Mutations in an antibody Fv designed against a bacterial cold-shock protein

The target is a bacterial cold-shock protein: MPTGTVKWFNPEKGYGAINPDDGSAEVFVHHTSISASGFRNLDEGQAVEYDVTDGPKGPQAENVTSA

The starting Fv, numbered sequentially along each chain, is: VH: QVQLVQSGAEVKKPGASVKLSCKASGYTFTDYVMNWVRQAPGQGLEWIGRIIPIFDTTSYAQKFQGRATLTADESTSTAYMELSSLRSEDTAVYFCARFPLDTDDSFLDYWGQGTLVTVSS VL: DIQMTQSPSSLSASVGDRVTITCRASQSIGSRLNWYQQKPGKAPKLLIYAASSLQSGVPSRFSGSGSGTDFTLTISSLQPEDFATYYCQQAQESSWTFGQGTKVEIK

Predicted starting complex, target first:
């Protein structure tokens, strides 16, 4: 299960970036990919677990949860 | 009103390089991904690559890897495409086109007017 | 790369005709298929995204359907301004590809 740290997240626009723990390229995260238990928001520096897919926005996170 | 205004037509000899610009206005430049697509005379559309300004990352079609270089200047809201080692097959209209980061789907919702590049022997 | 094959490559039709254009992907792309219209000397214009979602400002006579590998663009009653070339485009993977285009001409 890939893990990383939220680099930034803009709650008004609903997207941000994750720095993977393994040093690979930054991963795009959209608020709809945050696992729904309460608010769909992420904090800078938050540790997360996620799945990765590749697409037009580069690596993109899915099923994002607190680690 | 969204606008993507591209630089003027270019005439080049084989082996030269060309650098095209695409100036964006009417939206927040870093909320979108800029793509480059070309069309040779009488032919279809061919994706060249894209730049994601907020991440400063690029992707290229394999055919253009090593010849195309995409850059962006956030301070002027301008994207650039440089194509090197030009050949007659590179004669085409070059378009810039954007898609938004804030949707699940990726689709080119606005296109520049296109820039004709002619490579003649 | 995912190859996109359009059919037919061209067609002739009269105003008021129902027009159907198909697009086939070489592998599944889910619903990640866009349709564009292009008139001579102009940039392409987005019509349909996500296989069936109509772009704002596009007339309702345009519709899209399909998923997986087979997709269809339909114009329910062709208008004079619809004579153009139509392109499908897959947005599934990072490397994008277009179909070869379908030219719709006046009969």

Every structure described here, and every gain or loss in binding, is a computational estimate rather than a measurement.

In trial 1, heavy-chain L101→N is expected to weaken the complex greatly. In the parent, the starting design, this CDR-H3 leucine lies against target Y15, F28 and K57 and forms a backbone hydrogen bond to K57. The variant has no reliable placement, probably because a polar amide is a poor partner for the aromatic rings.

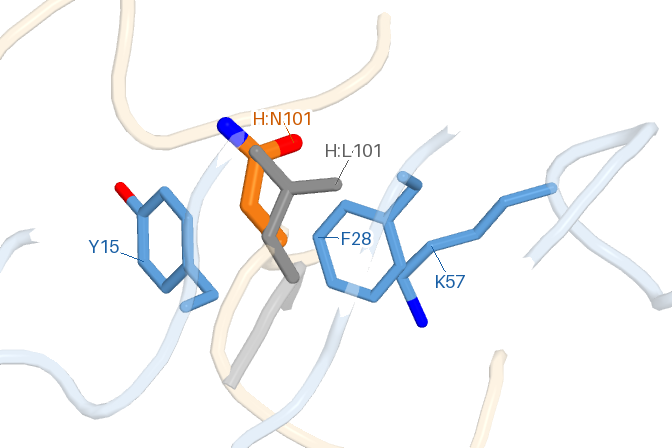
Heavy-chain L101→N with target Y15, F28 and K57, showing the old side chain in gray, the new one in orange and target residues in blue. Throughout, dashed lines are the polar contacts of just the one model drawn; the text follows the consensus of the predictions, so the two can differ.

Trial 2 compares heavy-chain D104→K + light-chain A91→N with the parent, and the computed outcome is strongly negative for binding. Heavy-chain D104 hydrogen-bonds to target H30 and T32, while light-chain A91 only grazes target P56. The variant's position is uncertain, and either the charge reversal or the larger light-chain residue could be responsible.

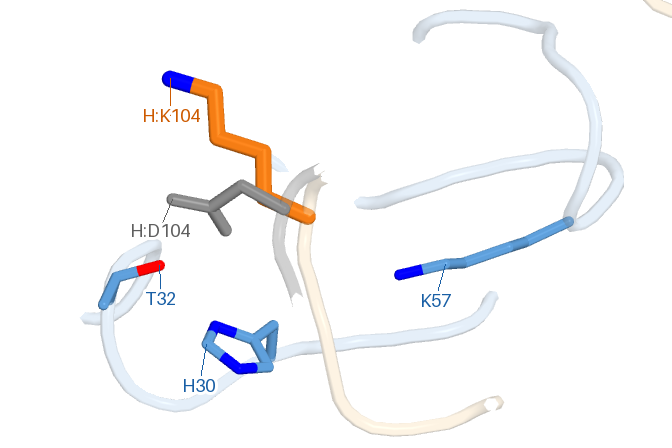
Heavy-chain D104→K laid onto the parent's pose, with target H30, T32 and K57.

In trial 3, heavy-chain D102→T likely disfavors complex formation by a wide margin. The aspartate rests on target Y15 and makes a backbone hydrogen bond to target H30, whereas the variant cannot be placed dependably. Threonine retains the backbone groups, so the lost charge or the added branching may be the cause.

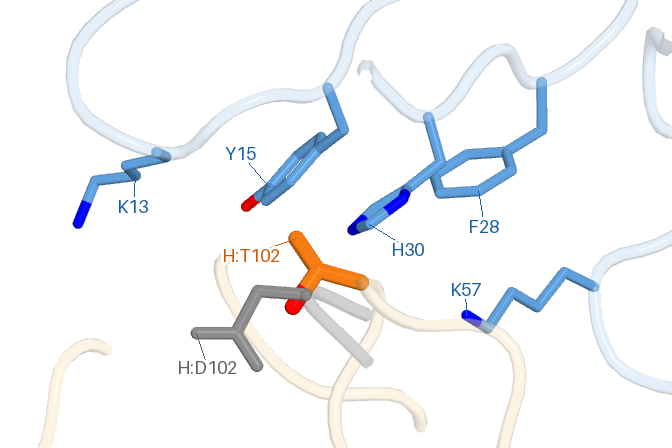
Heavy-chain D102→T laid onto the parent's pose, with target K13, Y15, F28, H30 and K57.

In trial 4, light-chain E93→Y + S94→W is expected to weaken the complex severely. Within CDR-L3, E93 skims target G55 and P56, and S94 sits against target G55. No clear binding mode emerges, perhaps because the aromatic pair crowds this target loop.

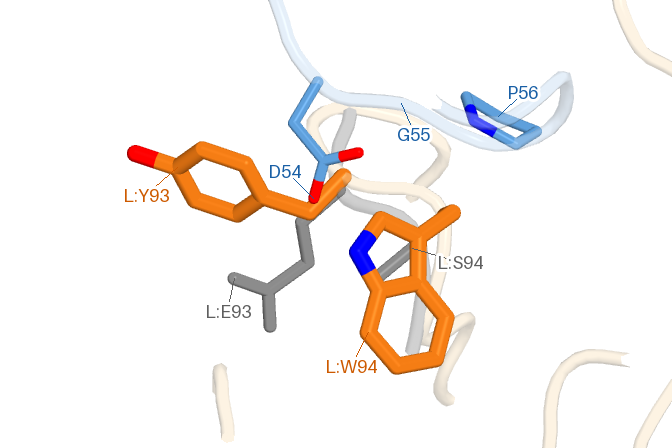
Light-chain E93→Y + S94→W laid onto the parent's pose, with target D54, G55 and P56.

Trial 5 sets heavy-chain I52→A + heavy-chain S106→N + light-chain S94→F against the parent, with a sharply negative computed effect on binding. The original residues contact target K57, P56 and G55, respectively. Removing bulk at one point along this loop and adding it at others may spoil the fit, but the model is too uncertain to show how.

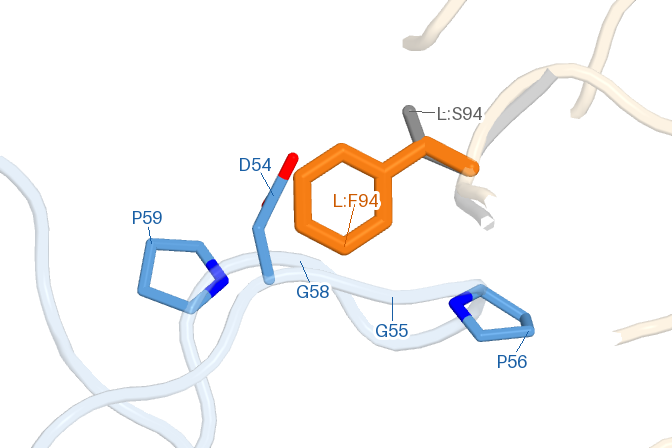
Light-chain S94→F laid onto the parent's pose, with target D54, G55, P56, G58 and P59.

In trial 6, heavy-chain D31→A + I52→V + T103→I likely disfavors complex formation. In CDR-H1, alanine gives up the aspartate's salt bridge to target K13 and hydrogen bond to target Y15. The shorter valine in CDR-H2 scarcely reaches target K57, while heavy-chain I103 keeps the backbone hydrogen bond to K57. Heavy-chain D104 also loses its bonds to target H30 and T32. The combined losses plausibly account for the decline.

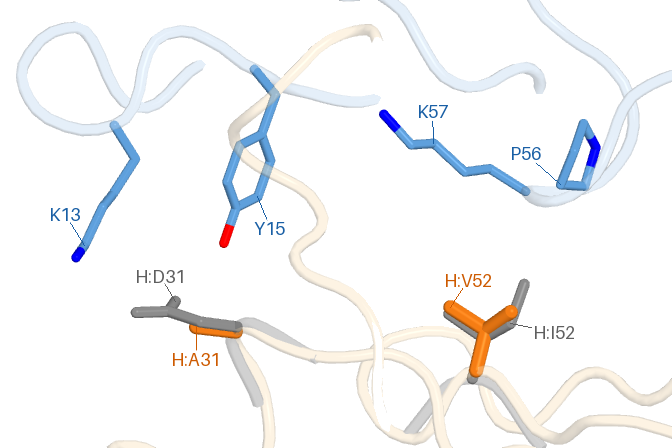
Heavy-chain D31→A + I52→V with target K13, Y15, P56 and K57.

In trial 7, heavy-chain T30→K + light-chain Q92→I is expected to strengthen the complex. Heavy-chain residue 30 only brushes target Y15 before and after, and light-chain residue 92 extends its faint contact with target G55 and P56 to D54. These contacts do not explain the gain. The bonds from heavy-chain D104 to target H30 and T32 disappear again, which suggests they are dispensable. Both mutations enter the new parent.

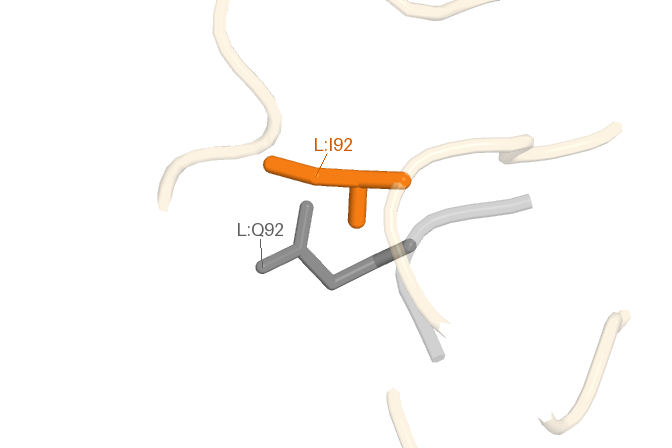
Light-chain Q92→I, with no target residue near enough to be drawn.

Trial 8 compares heavy-chain I52→Y + F55→G + S106→N with this parent, and the computed outcome is strongly negative for binding. Heavy-chain F55 covers target A17 and F28, while I52 and S106 meet target K57 and P56, respectively. The variant finds no dependable orientation. Glycine removes a hydrophobic side chain entirely, and the larger replacements may crowd the target loop.

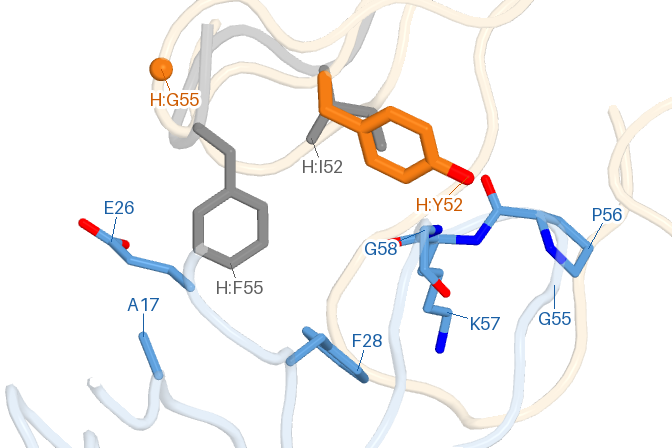
Heavy-chain I52→Y + F55→G laid onto the parent's pose, with target A17, E26, F28, G55, P56, K57 and G58.

In trial 9, heavy-chain I54→V + heavy-chain L101→F + light-chain W96→G likely disfavors complex formation heavily. In the parent, heavy-chain I54 leans on target W8, heavy-chain L101 on target Y15, F28 and K57, and light-chain W96 on target P56. The variant's placement is unreliable. Losing the tryptophan ring against proline could be costly, although the accompanying mutations prevent attribution.

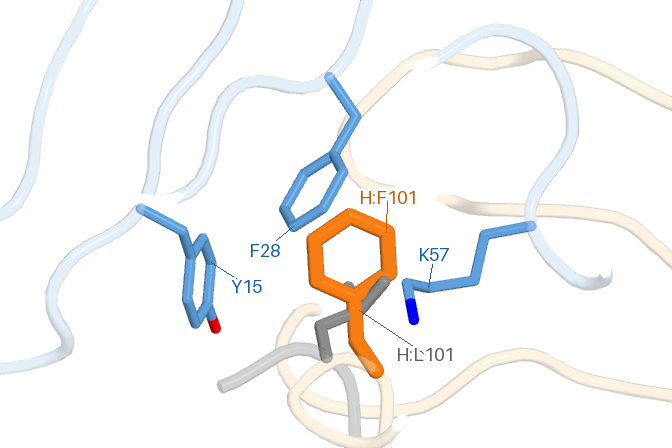
Heavy-chain L101→F with target Y15, F28 and K57.

In trial 10, heavy-chain F99→T + heavy-chain P100→E + light-chain S94→L is expected to weaken the complex. The Fv adopts a different pose. Heavy-chain residue 99 trades close contact with target P56 and K57 for a glancing one with K13, and heavy-chain residue 100, formerly just touching K57, forms a backbone hydrogen bond to K13. Light-chain residue 94 moves from the fringe of target D54–P56 to target E12. The new contacts apparently fail to replace the hold on the loop.

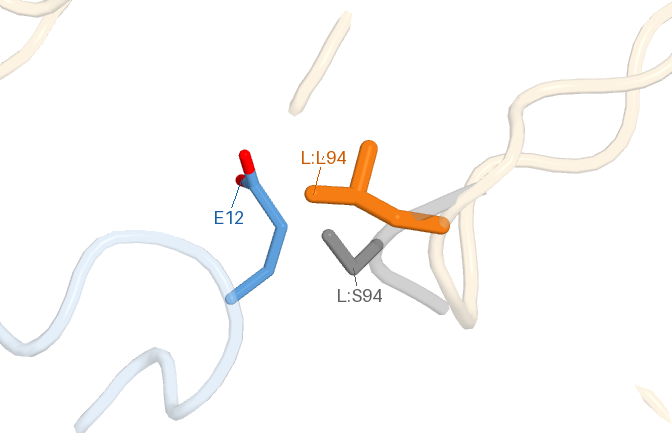
Light-chain S94→L with target E12, the old binder laid onto the new pose.

Trial 11 sets light-chain S94→R against the parent, and the computed outcome is positive for binding. Serine only grazes target D54, G55 and P56, whereas arginine forms a salt bridge with D54. Because the variants with tryptophan, phenylalanine or leucine here fare poorly, albeit alongside other mutations, the benefit probably comes from a positive charge on a long, flexible side chain. This variant becomes the parent.

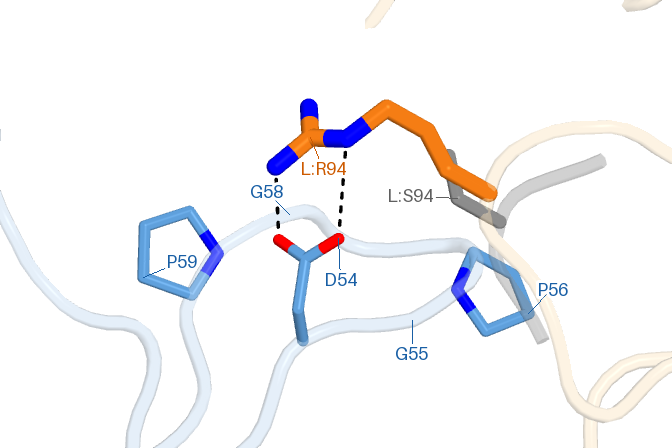
Light-chain S94→R with target D54, G55, P56, G58 and P59.

In trial 12, heavy-chain I52→R likely disfavors complex formation to a large degree. Isoleucine lies against target K57, and the arginine variant has no trustworthy pose. Repulsion from the lysine is plausible. The earlier losses involving alanine, valine and tyrosine are confounded by other mutations, but are consistent with a site that also needs a close nonpolar fit.

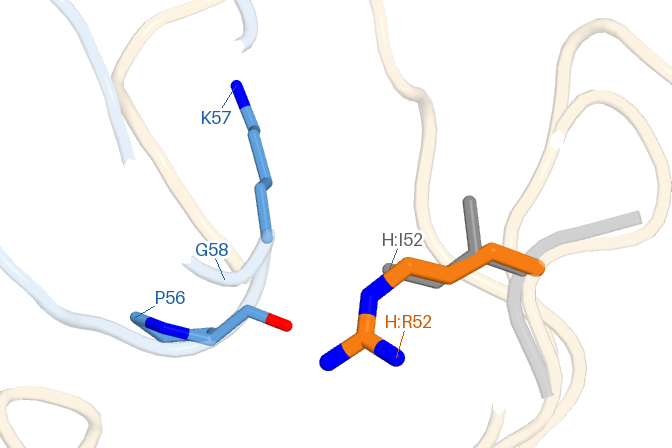
Heavy-chain I52→R laid onto the parent's pose, with target P56, K57 and G58.

In trial 13, heavy-chain I54→A + D102→G is expected to weaken the complex greatly. The isoleucine contacts target W8, and the aspartate contacts target Y15 and bonds through the backbone to target H30. The variant's binding mode is unresolved. Alanine offers less surface to the tryptophan, and glycine, like threonine earlier, removes the acid from heavy-chain position 102; either change could contribute.

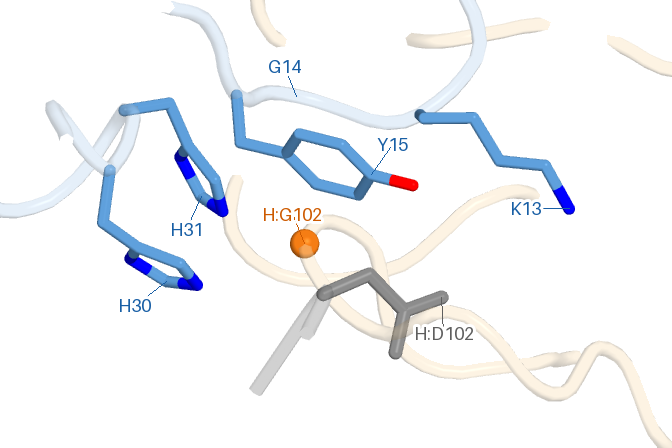
Heavy-chain D102→G with target K13, G14, Y15, H30 and H31.

Trial 14 compares heavy-chain D31→L + heavy-chain I54→E + light-chain R94→L with the parent, and the computed outcome is sharply negative for binding. The pose changes, with heavy-chain residue 31 moving from target K13 and Y15 to K57, heavy-chain residue 54 from target W8 to H30, and light-chain residue 94 from target D54 to E12. Leucine cannot sustain the salt bridges to K13 or D54, and glutamate is a poor match for the W8 ring, which together may explain the shift.

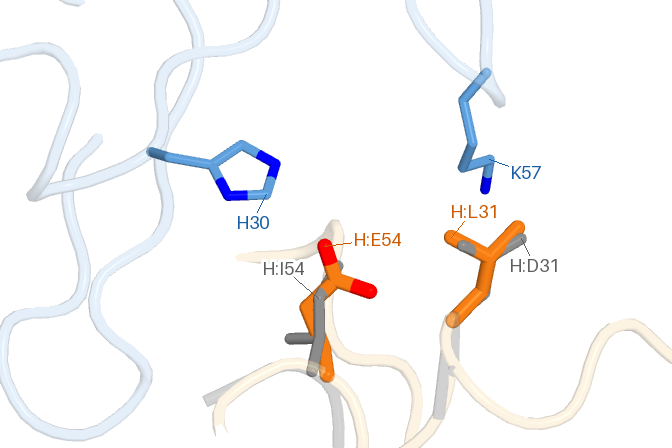
Heavy-chain D31→L + I54→E with target H30 and K57, the old binder laid onto the new pose.

In trial 15, heavy-chain F55→L + heavy-chain D102→E + light-chain I92→L likely favors complex formation. Heavy-chain L55 stays against target F28 but loses A17. The longer acid at heavy-chain position 102 keeps the backbone hydrogen bond to target H30 and now rests on target K13 instead of Y15, possibly helped by their opposite charges. Light-chain residue 92 remains peripheral, and light-chain R94 gains contact with target G58. No single mutation can be credited, and all are retained.

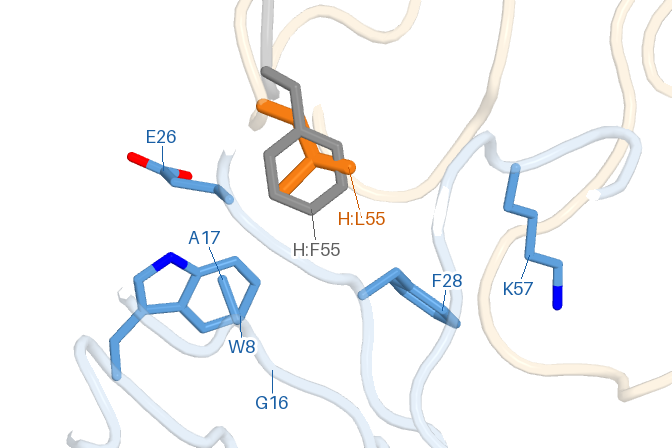
Heavy-chain F55→L with target W8, G16, A17, E26, F28 and K57.

This variant is the best overall, with a confidently modelled interface and much stronger predicted binding than the starting design. It carries heavy-chain T30→K + F55→L + D102→E and light-chain Q92→L + S94→R.

Its sequence is: VH: QVQLVQSGAEVKKPGASVKLSCKASGYTFKDYVMNWVRQAPGQGLEWIGRIIPILDTTSYAQKFQGRATLTADESTSTAYMELSSLRSEDTAVYFCARFPLETDDSFLDYWGQGTLVTVSS VL: DIQMTQSPSSLSASVGDRVTITCRASQSIGSRLNWYQQKPGKAPKLLIYAASSLQSGVPSRFSGSGSGTDFTLTISSLQPEDFATYYCQQALERSWTFGQGTKVEIK

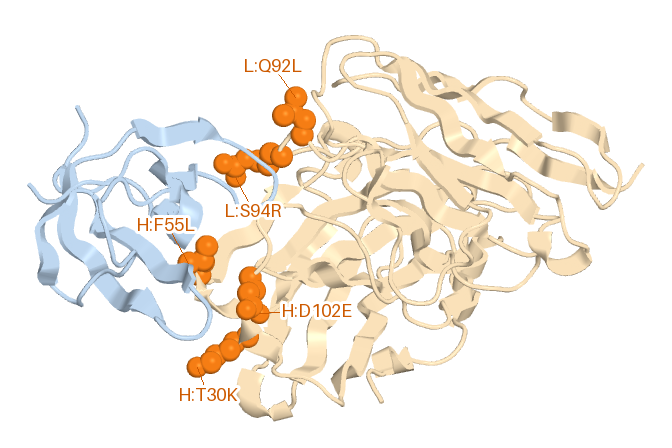
The whole final complex, with the target in pale blue, the binder in pale orange and side chains that differ from the start as orange spheres.

The predictions favor hydrophobic side chains on the target's aromatic surface, with heavy-chain L101 on Y15 and F28, I54 on W8, and leucine or phenylalanine at position 55 on F28. They also favor a close fit around target P56 and K57, supplied by heavy-chain R50, I52, F99 and S106 and light-chain W96, with backbone hydrogen bonds from heavy-chain R50, L101 and T103. Complementary charges complete the interface: acids at heavy-chain positions 31 and 102 near target K13, and arginine at light-chain position 94 for target D54.

Single mutations argue against asparagine at heavy-chain position 101, threonine at 102 and arginine at 52. With less certainty, the combined mutations argue against trimming the hydrophobic contacts to alanine or glycine, removing the salt bridges, or placing bulky nonpolar residues at light-chain position 94.